Scientist: Which surface does the binder cover?

Colleague: A patch of helices, loops and a bit of strand on a BolA/IbaG family iron-sulfur metabolism protein from Pseudomonadota. All structures and outcomes here are computed, not measured.

Scientist: The target sequence is: MIADEMQERLRELQPSRLEIIDESEGHRGHGGWREGGETHFRIVIASPQFAGLGRVAQHRLVHRTLGDIVPRIHALALELAES

The starting antibody Fv is: VH: DVQLQESGPSLVKPSQTLSLTCSVTGDSSTSLGLSWIRKFPGNRLEYMGYVNVLDEALYNPSLKSRISITRDTSKNQYYLDLNSVTTEDTATYYCANGSLKYWGQGTLVTVSA VL: DIVLTQSPATLSVTPGNSVSLSCRASQSISNNLHWYQQKSHESPRLLIKYASESVSGIPSRFRGRGRGTRFRLSINSVETEDFGMYFCQQFSKFPYTFGGGTKLEIK

Folding the sequences together gives this model.
Amino acid sequence: MIADEMQERLRELQPSRLEIIDESEGHRGHGGWREGGETHFRIVIASPQFAGLGRVAQHRLVHRTLGDIVPRIHALALELAES
Amino acid sequence: DVQLQESGPSLVKPSQTLSLTCSVTGDSSTSLGLSWIRKFPGNRLEYMGYVNVLDEALYNPSLKSRISITRDTSKNQYYLDLNSVTTEDTATYYCANGSLKYWGQGTLVTVSA
Amino acid sequence: DIVLTQSPATLSVTPGNSVSLSCRASQSISNNLHWYQQKSHESPRLLIKYASESVSGIPSRFRGRGRGTRFRLSINSVETEDFGMYFCQQFSKFPYTFGGGTKLEIK
Repeated sequence: MIADEMQERLRELQPSRLEIIDESEGHRGHGGWREGGETHFRIVIASPQFAGLGRVAQHRLVHRTLGDIVPRIHALALELAES
Repeated sequence: DVQLQESGPSLVKPSQTLSLTCSVTGDSSTSLGLSWIRKFPGNRLEYMGYVNVLDEALYNPSLKSRISITRDTSKNQYYLDLNSVTTEDTATYYCANGSLKYWGQGTLVTVSA
Repeated sequence: DIVLTQSPATLSVTPGNSVSLSCRASQSISNNLHWYQQKSHESPRLLIKYASESVSGIPSRFRGRGRGTRFRLSINSVETEDFGMYFCQQFSKFPYTFGGGTKLEIK
């Protein structure tokens, strides 16, 4: 499961809150959608390691931490918080 | 697996800067951040700070004016500088990854005149 | 800073018996707590993540539970290799903090 892989990687940031939501079914019939899901994700993440970082840096940190998972999905929405 | 190794002097004089290196080997990843932690005599652990994969650092406020954590990605090395040390900085210093799962072996640094 | 209070400070046990170690947080940290073991002259070893999740390679006799402010680490049928220090660590709020530790020693 791609969501399990995402969780494993994002735990490097020791998140105090982490939700990974597969929203693929809501995009059925649109570009990038595949039967079986795992194409559109929303991630809610809170991490104390975001403290002192601007919003752009927080986004970049999450993307860098996910690494080569990002090109394997079609869309990713992030909701970021310090706690 | 990832292996971490601390290196540096074992003895530092008061008022000097304590400088340590953490070398990272094994299956490397650009997603690896690095933390420094120290253990005082008497088994008290203190989290010192973290540098992330974007070279942005977070420091324990208790050390903020004295601490610097940096990295050299080409050498896969991370550095701790702690300024103006006193005997109260005598401790075993560890490096660890961001999730604090992989730890180095630790290096004892004694601050003494 | 979030203070973690571990009790007891020292716990003496005969191998084969079971023990429970306590960690209390000064404010709620949900399940954002790890347990570590540290033996003499070794680095800390992650035993339990997120209060109760198992870690690969850790014997099943180690179990964690708790949420909020009260956490426990259980060791069923203590083995001689289990003696050493045990620390809890929170990651709900920066800076991360550790408990003062519990020393597990042979009775």

Colleague: Numbering is sequential along each chain. H: and L: mark the heavy and light chains; unprefixed residues are the target's. Initially, the heavy chain meets E12, Q14, Q49 and the helix bearing R60, L61 and R64, while the light chain covers R11, Q14, P15 and S16.

Scientist: In CDR-L3, is Q to N at position L:89, with S to L at L:92, a gain or a loss?

Colleague: A large predicted loss. L:89 gives up a faint touch on Q14, and L:92 still only grazes S16 and P48. Elsewhere, H:G33 and H:S99 lose backbone hydrogen bonds to E12, which may matter more.

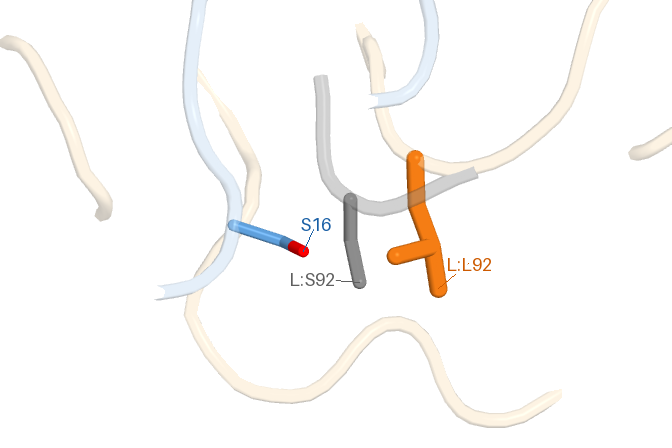
S to L at L:92 beside S16, with old side chains gray, new ones orange and target residues blue. Dashes in these pictures mark polar contacts in a single prediction; the discussion ignores those that don't recur across predictions.

Scientist: Take G to D at position H:98, N to A at L:32, H to N at L:34 and F to R at L:91. Stronger or weaker?

Colleague: Far weaker in prediction, with no reliable placement. Three of the replaced CDR residues contacted Q14, and the fourth held S16. Aspartate might repel E12, but no mutation is isolated.

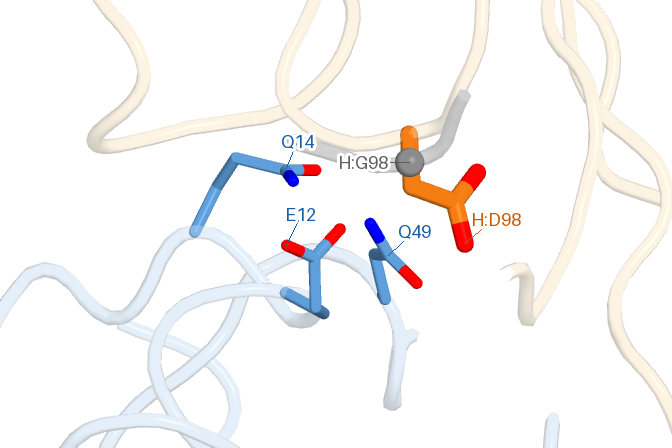
G to D at H:98, with E12, Q14 and Q49.

Scientist: How would you classify K to Y at framework position L:49, with F to L at L:91 in CDR-L3?

Colleague: Affinity-enhancing, as modelled, so it becomes the running best. Tyrosine packs against R11 where lysine brought a like charge, plausibly relieving repulsion. Leucine keeps the Q14 contact, and H:K101 gains a salt bridge to E8.

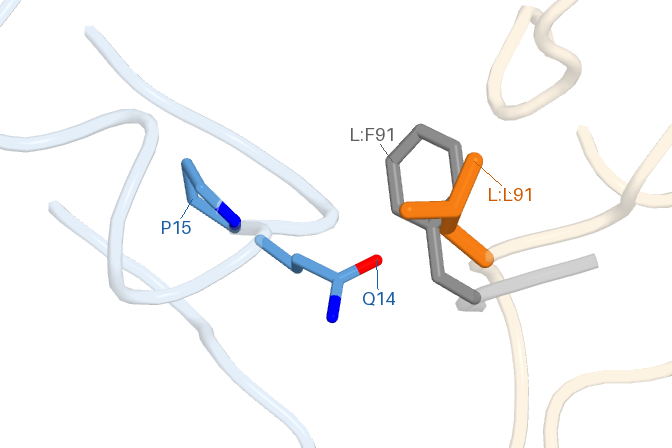
F to L at L:91, with Q14 and P15.

Scientist: What is your estimate for S to T at position H:31 in CDR-H1, with V to L at H:53 in CDR-H2?

Colleague: Binding is roughly preserved, by this estimate, and neither is kept. Threonine adds only glancing contacts, including R9 and T65, while leucine lies against R64 as valine did.

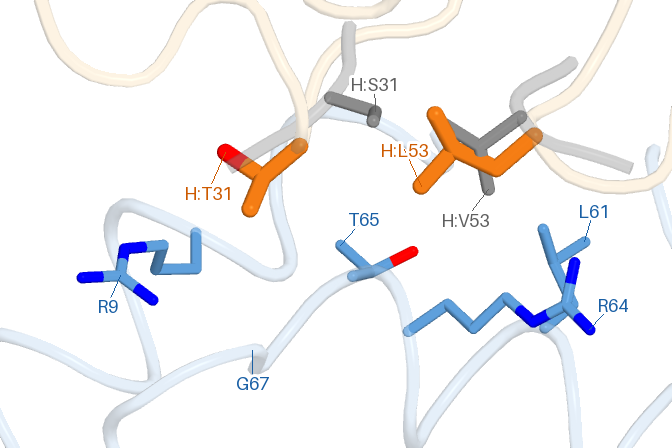
S to T at H:31 and V to L at H:53, with R9, L61, R64, T65 and G67.

Scientist: Briefly: those two, plus E to N at position H:56 and Y to T at L:96, and binding?

Colleague: Predicted to improve it; all four carry forward. H:N56, in CDR-H2, still contacts target L53. The smaller L:T96, in CDR-L3, nearly releases Q14, which gains a hydrogen bond from framework H:Y47. The two added mutations seem to tip the balance, though their shares are unknown.

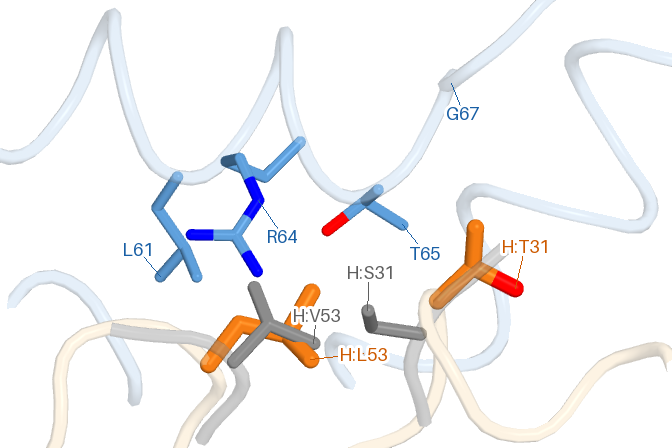
S to T at H:31 and V to L at H:53, with L61, R64, T65 and G67.

Scientist: Y to Q at position H:50 in CDR-H2, with N to T at L:32 in CDR-L1: gain or loss?

Colleague: Seemingly a wash in the prediction, so the running best stands. Glutamine adds a hydrogen bond to Q49, while threonine loses one to the S16 backbone. They may cancel.

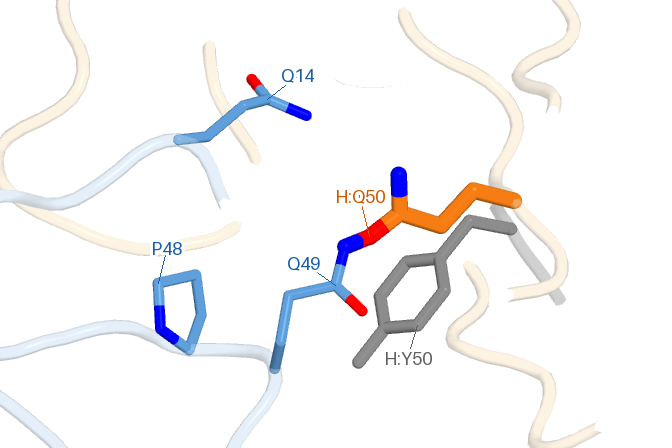
Y to Q at H:50, with Q14, P48 and Q49.

Scientist: Is Y to R at position H:50, Y to Q at L:49, Y to T at L:50 and L to R at L:91 stronger or weaker?

Colleague: A weaker binder, computationally. H:R50 and L:Q49 add hydrogen bonds to Q49 and R11, respectively. But L:50, in CDR-L2, loses its hold on R11 and the P15 backbone, and H:Y47 releases Q14, perhaps outweighing those additions.

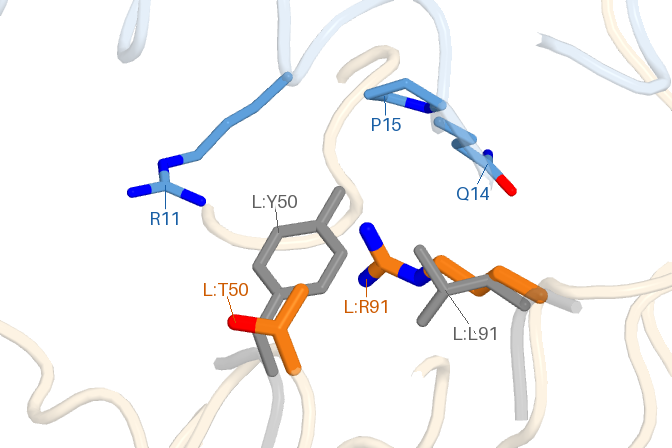
Y to T at L:50 and L to R at L:91, with R11, Q14 and P15.

Scientist: Classify K to R at position H:101 in CDR-H3, with S to D at L:92.

Colleague: Neutral for predicted affinity, and not adopted. Either positive side chain pairs with E8, and L:92 still just brushes S16.

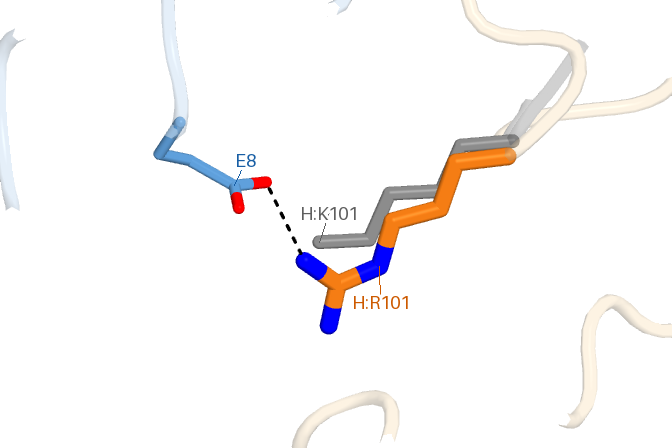
K to R at H:101, with E8.

Scientist: Your estimate for L to V at position H:53, N to R at H:56, S to P at H:99 and Y to K at L:49?

Colleague: Expected to weaken binding. Valine loosens the R64 contact, H:R56 stays on target L53, and lysine again confronts R11. Proline in CDR-H3 trades R11 for E12, which loses hydrogen bonds from H:G33 and H:N97. Several of these changes could contribute.

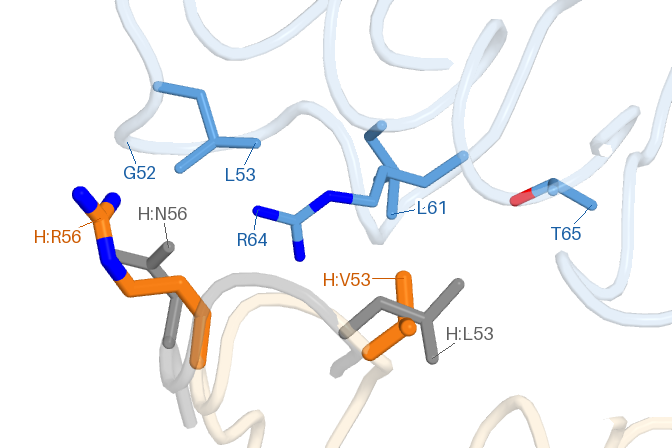
L to V at H:53 and N to R at H:56, with target G52, L53, L61, R64 and T65.

Scientist: Briefly: L to G at position H:53, N to G at H:56, S to R at H:99 and K to R at H:101?

Colleague: Predicted binding is badly impaired, and no dependable complex emerges. The glycines remove side chains that met R64 and target L53, and arginine at H:99 might repel R11. H:R101 was tolerated earlier, making it less suspect.

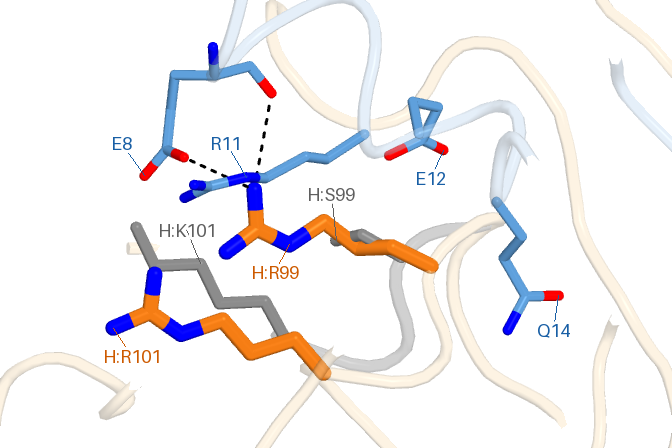
S to R at H:99 and K to R at H:101, with E8, R11, E12 and Q14.

Scientist: Gain or loss for G to F at position H:33, S to P at H:99, Y to K at L:49 and L to F at L:91?

Colleague: A large modelled loss. H:F33, in CDR-H1, reaches L13, Q49 and L61 but loses glycine's backbone bond to E12. The binder shifts, possibly to accommodate the ring. L:F91 adds contact with P15, while L:K49 restores the like charge near R11.

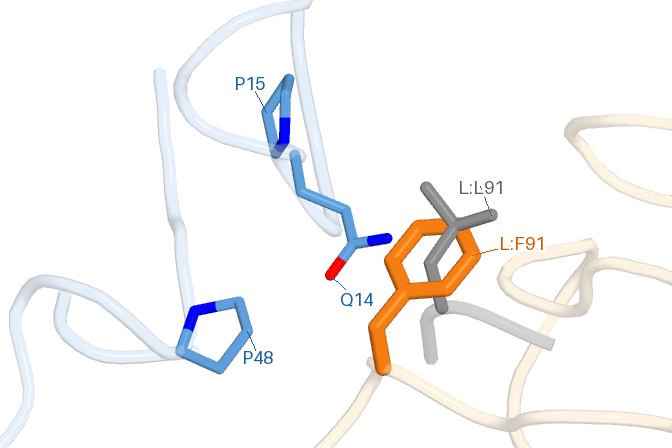
L to F at L:91, with Q14, P15 and P48.

Scientist: Stronger or weaker with T to F at position H:31, L to F at H:53, L to A at H:58 and L to V at L:91?

Colleague: Much weaker, the prediction says. H:F53 spreads across R60, L61 and R64, yet H:F31, H:A58 and L:V91 add little. The H:G33 bond to E12 and the H:Y47 bond to Q14 vanish, so extra bulk may disturb the fit.

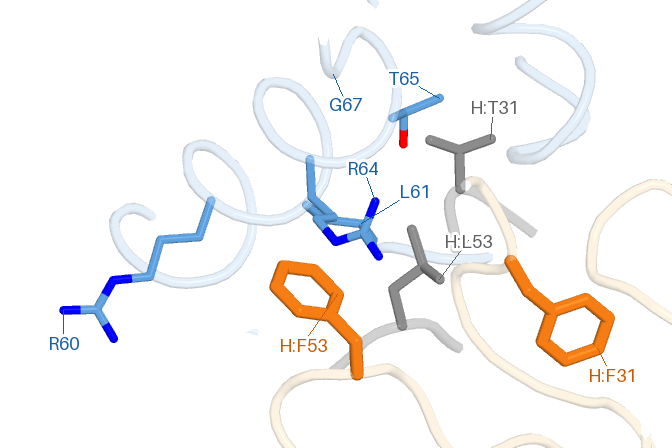
T to F at H:31 and L to F at H:53, with R60, L61, R64, T65 and G67.

Scientist: How do you classify L to F at position H:32, N to D at H:52, S to D at H:99 and T to N at L:96?

Colleague: Neutral as computed, leaving the running best unchanged. The three heavy-chain CDR positions keep their partners, E12, L61 and R11, respectively. L:N96 hydrogen-bonds to Q14, and H:Y50 replaces H:N97 in bonding to E12, apparently an even exchange.

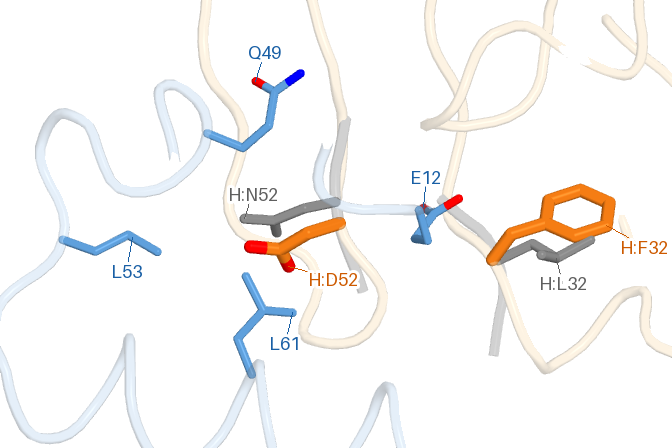
L to F at H:32 and N to D at H:52, with target E12, Q49, L53 and L61.

Scientist: What do you estimate for Y to K at position H:50, L to A at H:53, L to F at H:58 and L to S at L:91?

Colleague: Binding weakens sharply, by this estimate. H:K50 bonds to Q49, the H:A53 backbone bonds to R64, and H:F58 reaches target L53. L:S91 still meets Q14, but Q14 loses bonds from H:Y47 and H:G98, and S16 from L:N32. That loop may matter more than the additions.

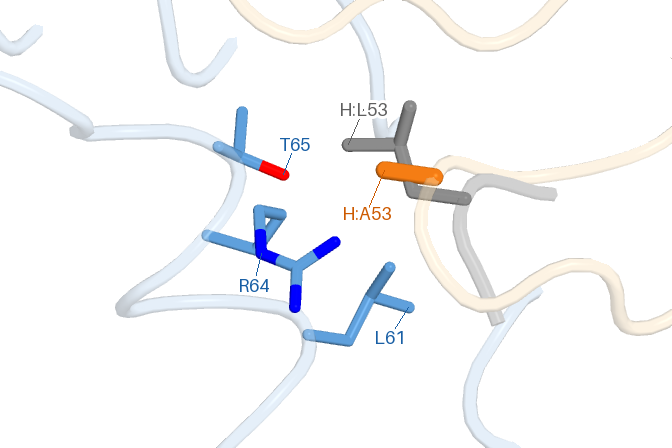
L to A at H:53, with L61, R64 and T65.

Scientist: Briefly: T to G at position H:31, with S to N at H:99?

Colleague: It impairs predicted binding. Asparagine keeps serine's R11 contact, but glycine abandons threonine's light touches around T65, and H:L54 leaves A57. Support along that helix may suffer, though either mutation could be responsible.

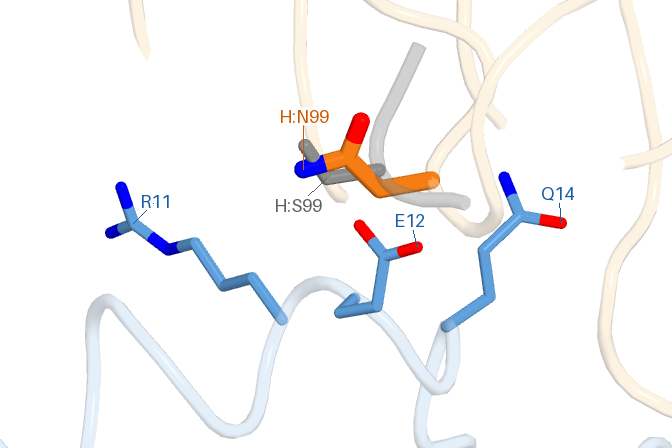
S to N at H:99, with R11, E12 and Q14.

Scientist: And S to I at position H:29 in CDR-H1, with L to G at H:58 in CDR-H2: gain or loss?

Colleague: A predicted gain, and both are kept. Neither new residue steadily touches the target; H:58 even loses its brush with P48. H:T31 and H:L53 now pack against T65, and H:N97 against E12, although H:G98 loses its Q14 bond. The effect seems indirect, perhaps through loop shape.

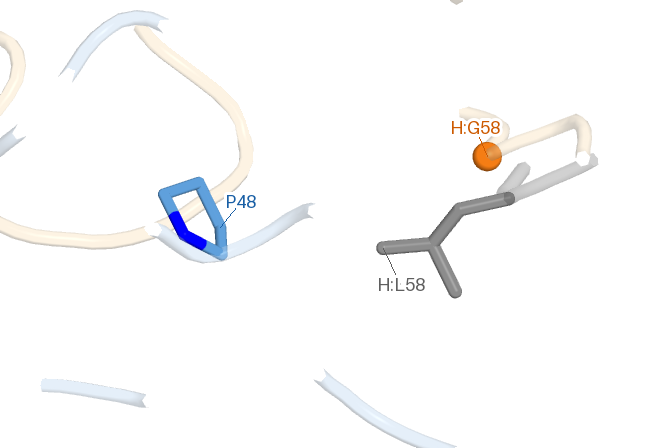
L to G at H:58, with P48.

Scientist: Which design is best overall?

Colleague: That variant, predicted to bind far better than the start: VH: DVQLQESGPSLVKPSQTLSLTCSVTGDSITTLGLSWIRKFPGNRLEYMGYVNLLDNAGYNPSLKSRISITRDTSKNQYYLDLNSVTTEDTATYYCANGSLKYWGQGTLVTVSA VL: DIVLTQSPATLSVTPGNSVSLSCRASQSISNNLHWYQQKSHESPRLLIYYASESVSGIPSRFRGRGRGTRFRLSINSVETEDFGMYFCQQLSKFPTTFGGGTKLEIK

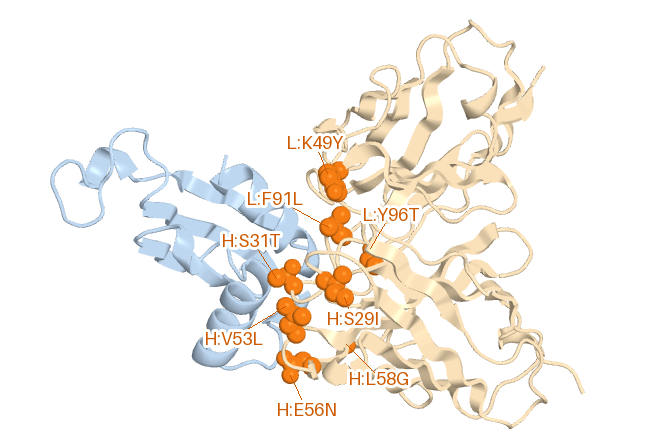
The final complex, with target pale blue, binder pale orange and side chains differing from the start as orange spheres.

Scientist: So what does this target want?

Colleague: The predictions favor hydrogen bonds to E12 from H:N97 and the backbones of H:G33 and H:G98, plus a positive side chain at H:101 for E8. R11 suits tyrosine at L:49 and the acidic L:E53. The Q14 to S16 stretch takes leucine at L:91 and hydrogen bonds from H:Y47, L:Y50 and L:N32. Leucines at H:53 and H:54, with threonine at H:31, cover the helix around R64, while H:Y50 and H:N52 meet Q49.

They disfavor positive charge near R11, bulk at H:33 and proline at H:99, although these all arrive with other mutations. Above all, avoid adding contacts at the expense of the hydrogen-bond network around E12 and Q14.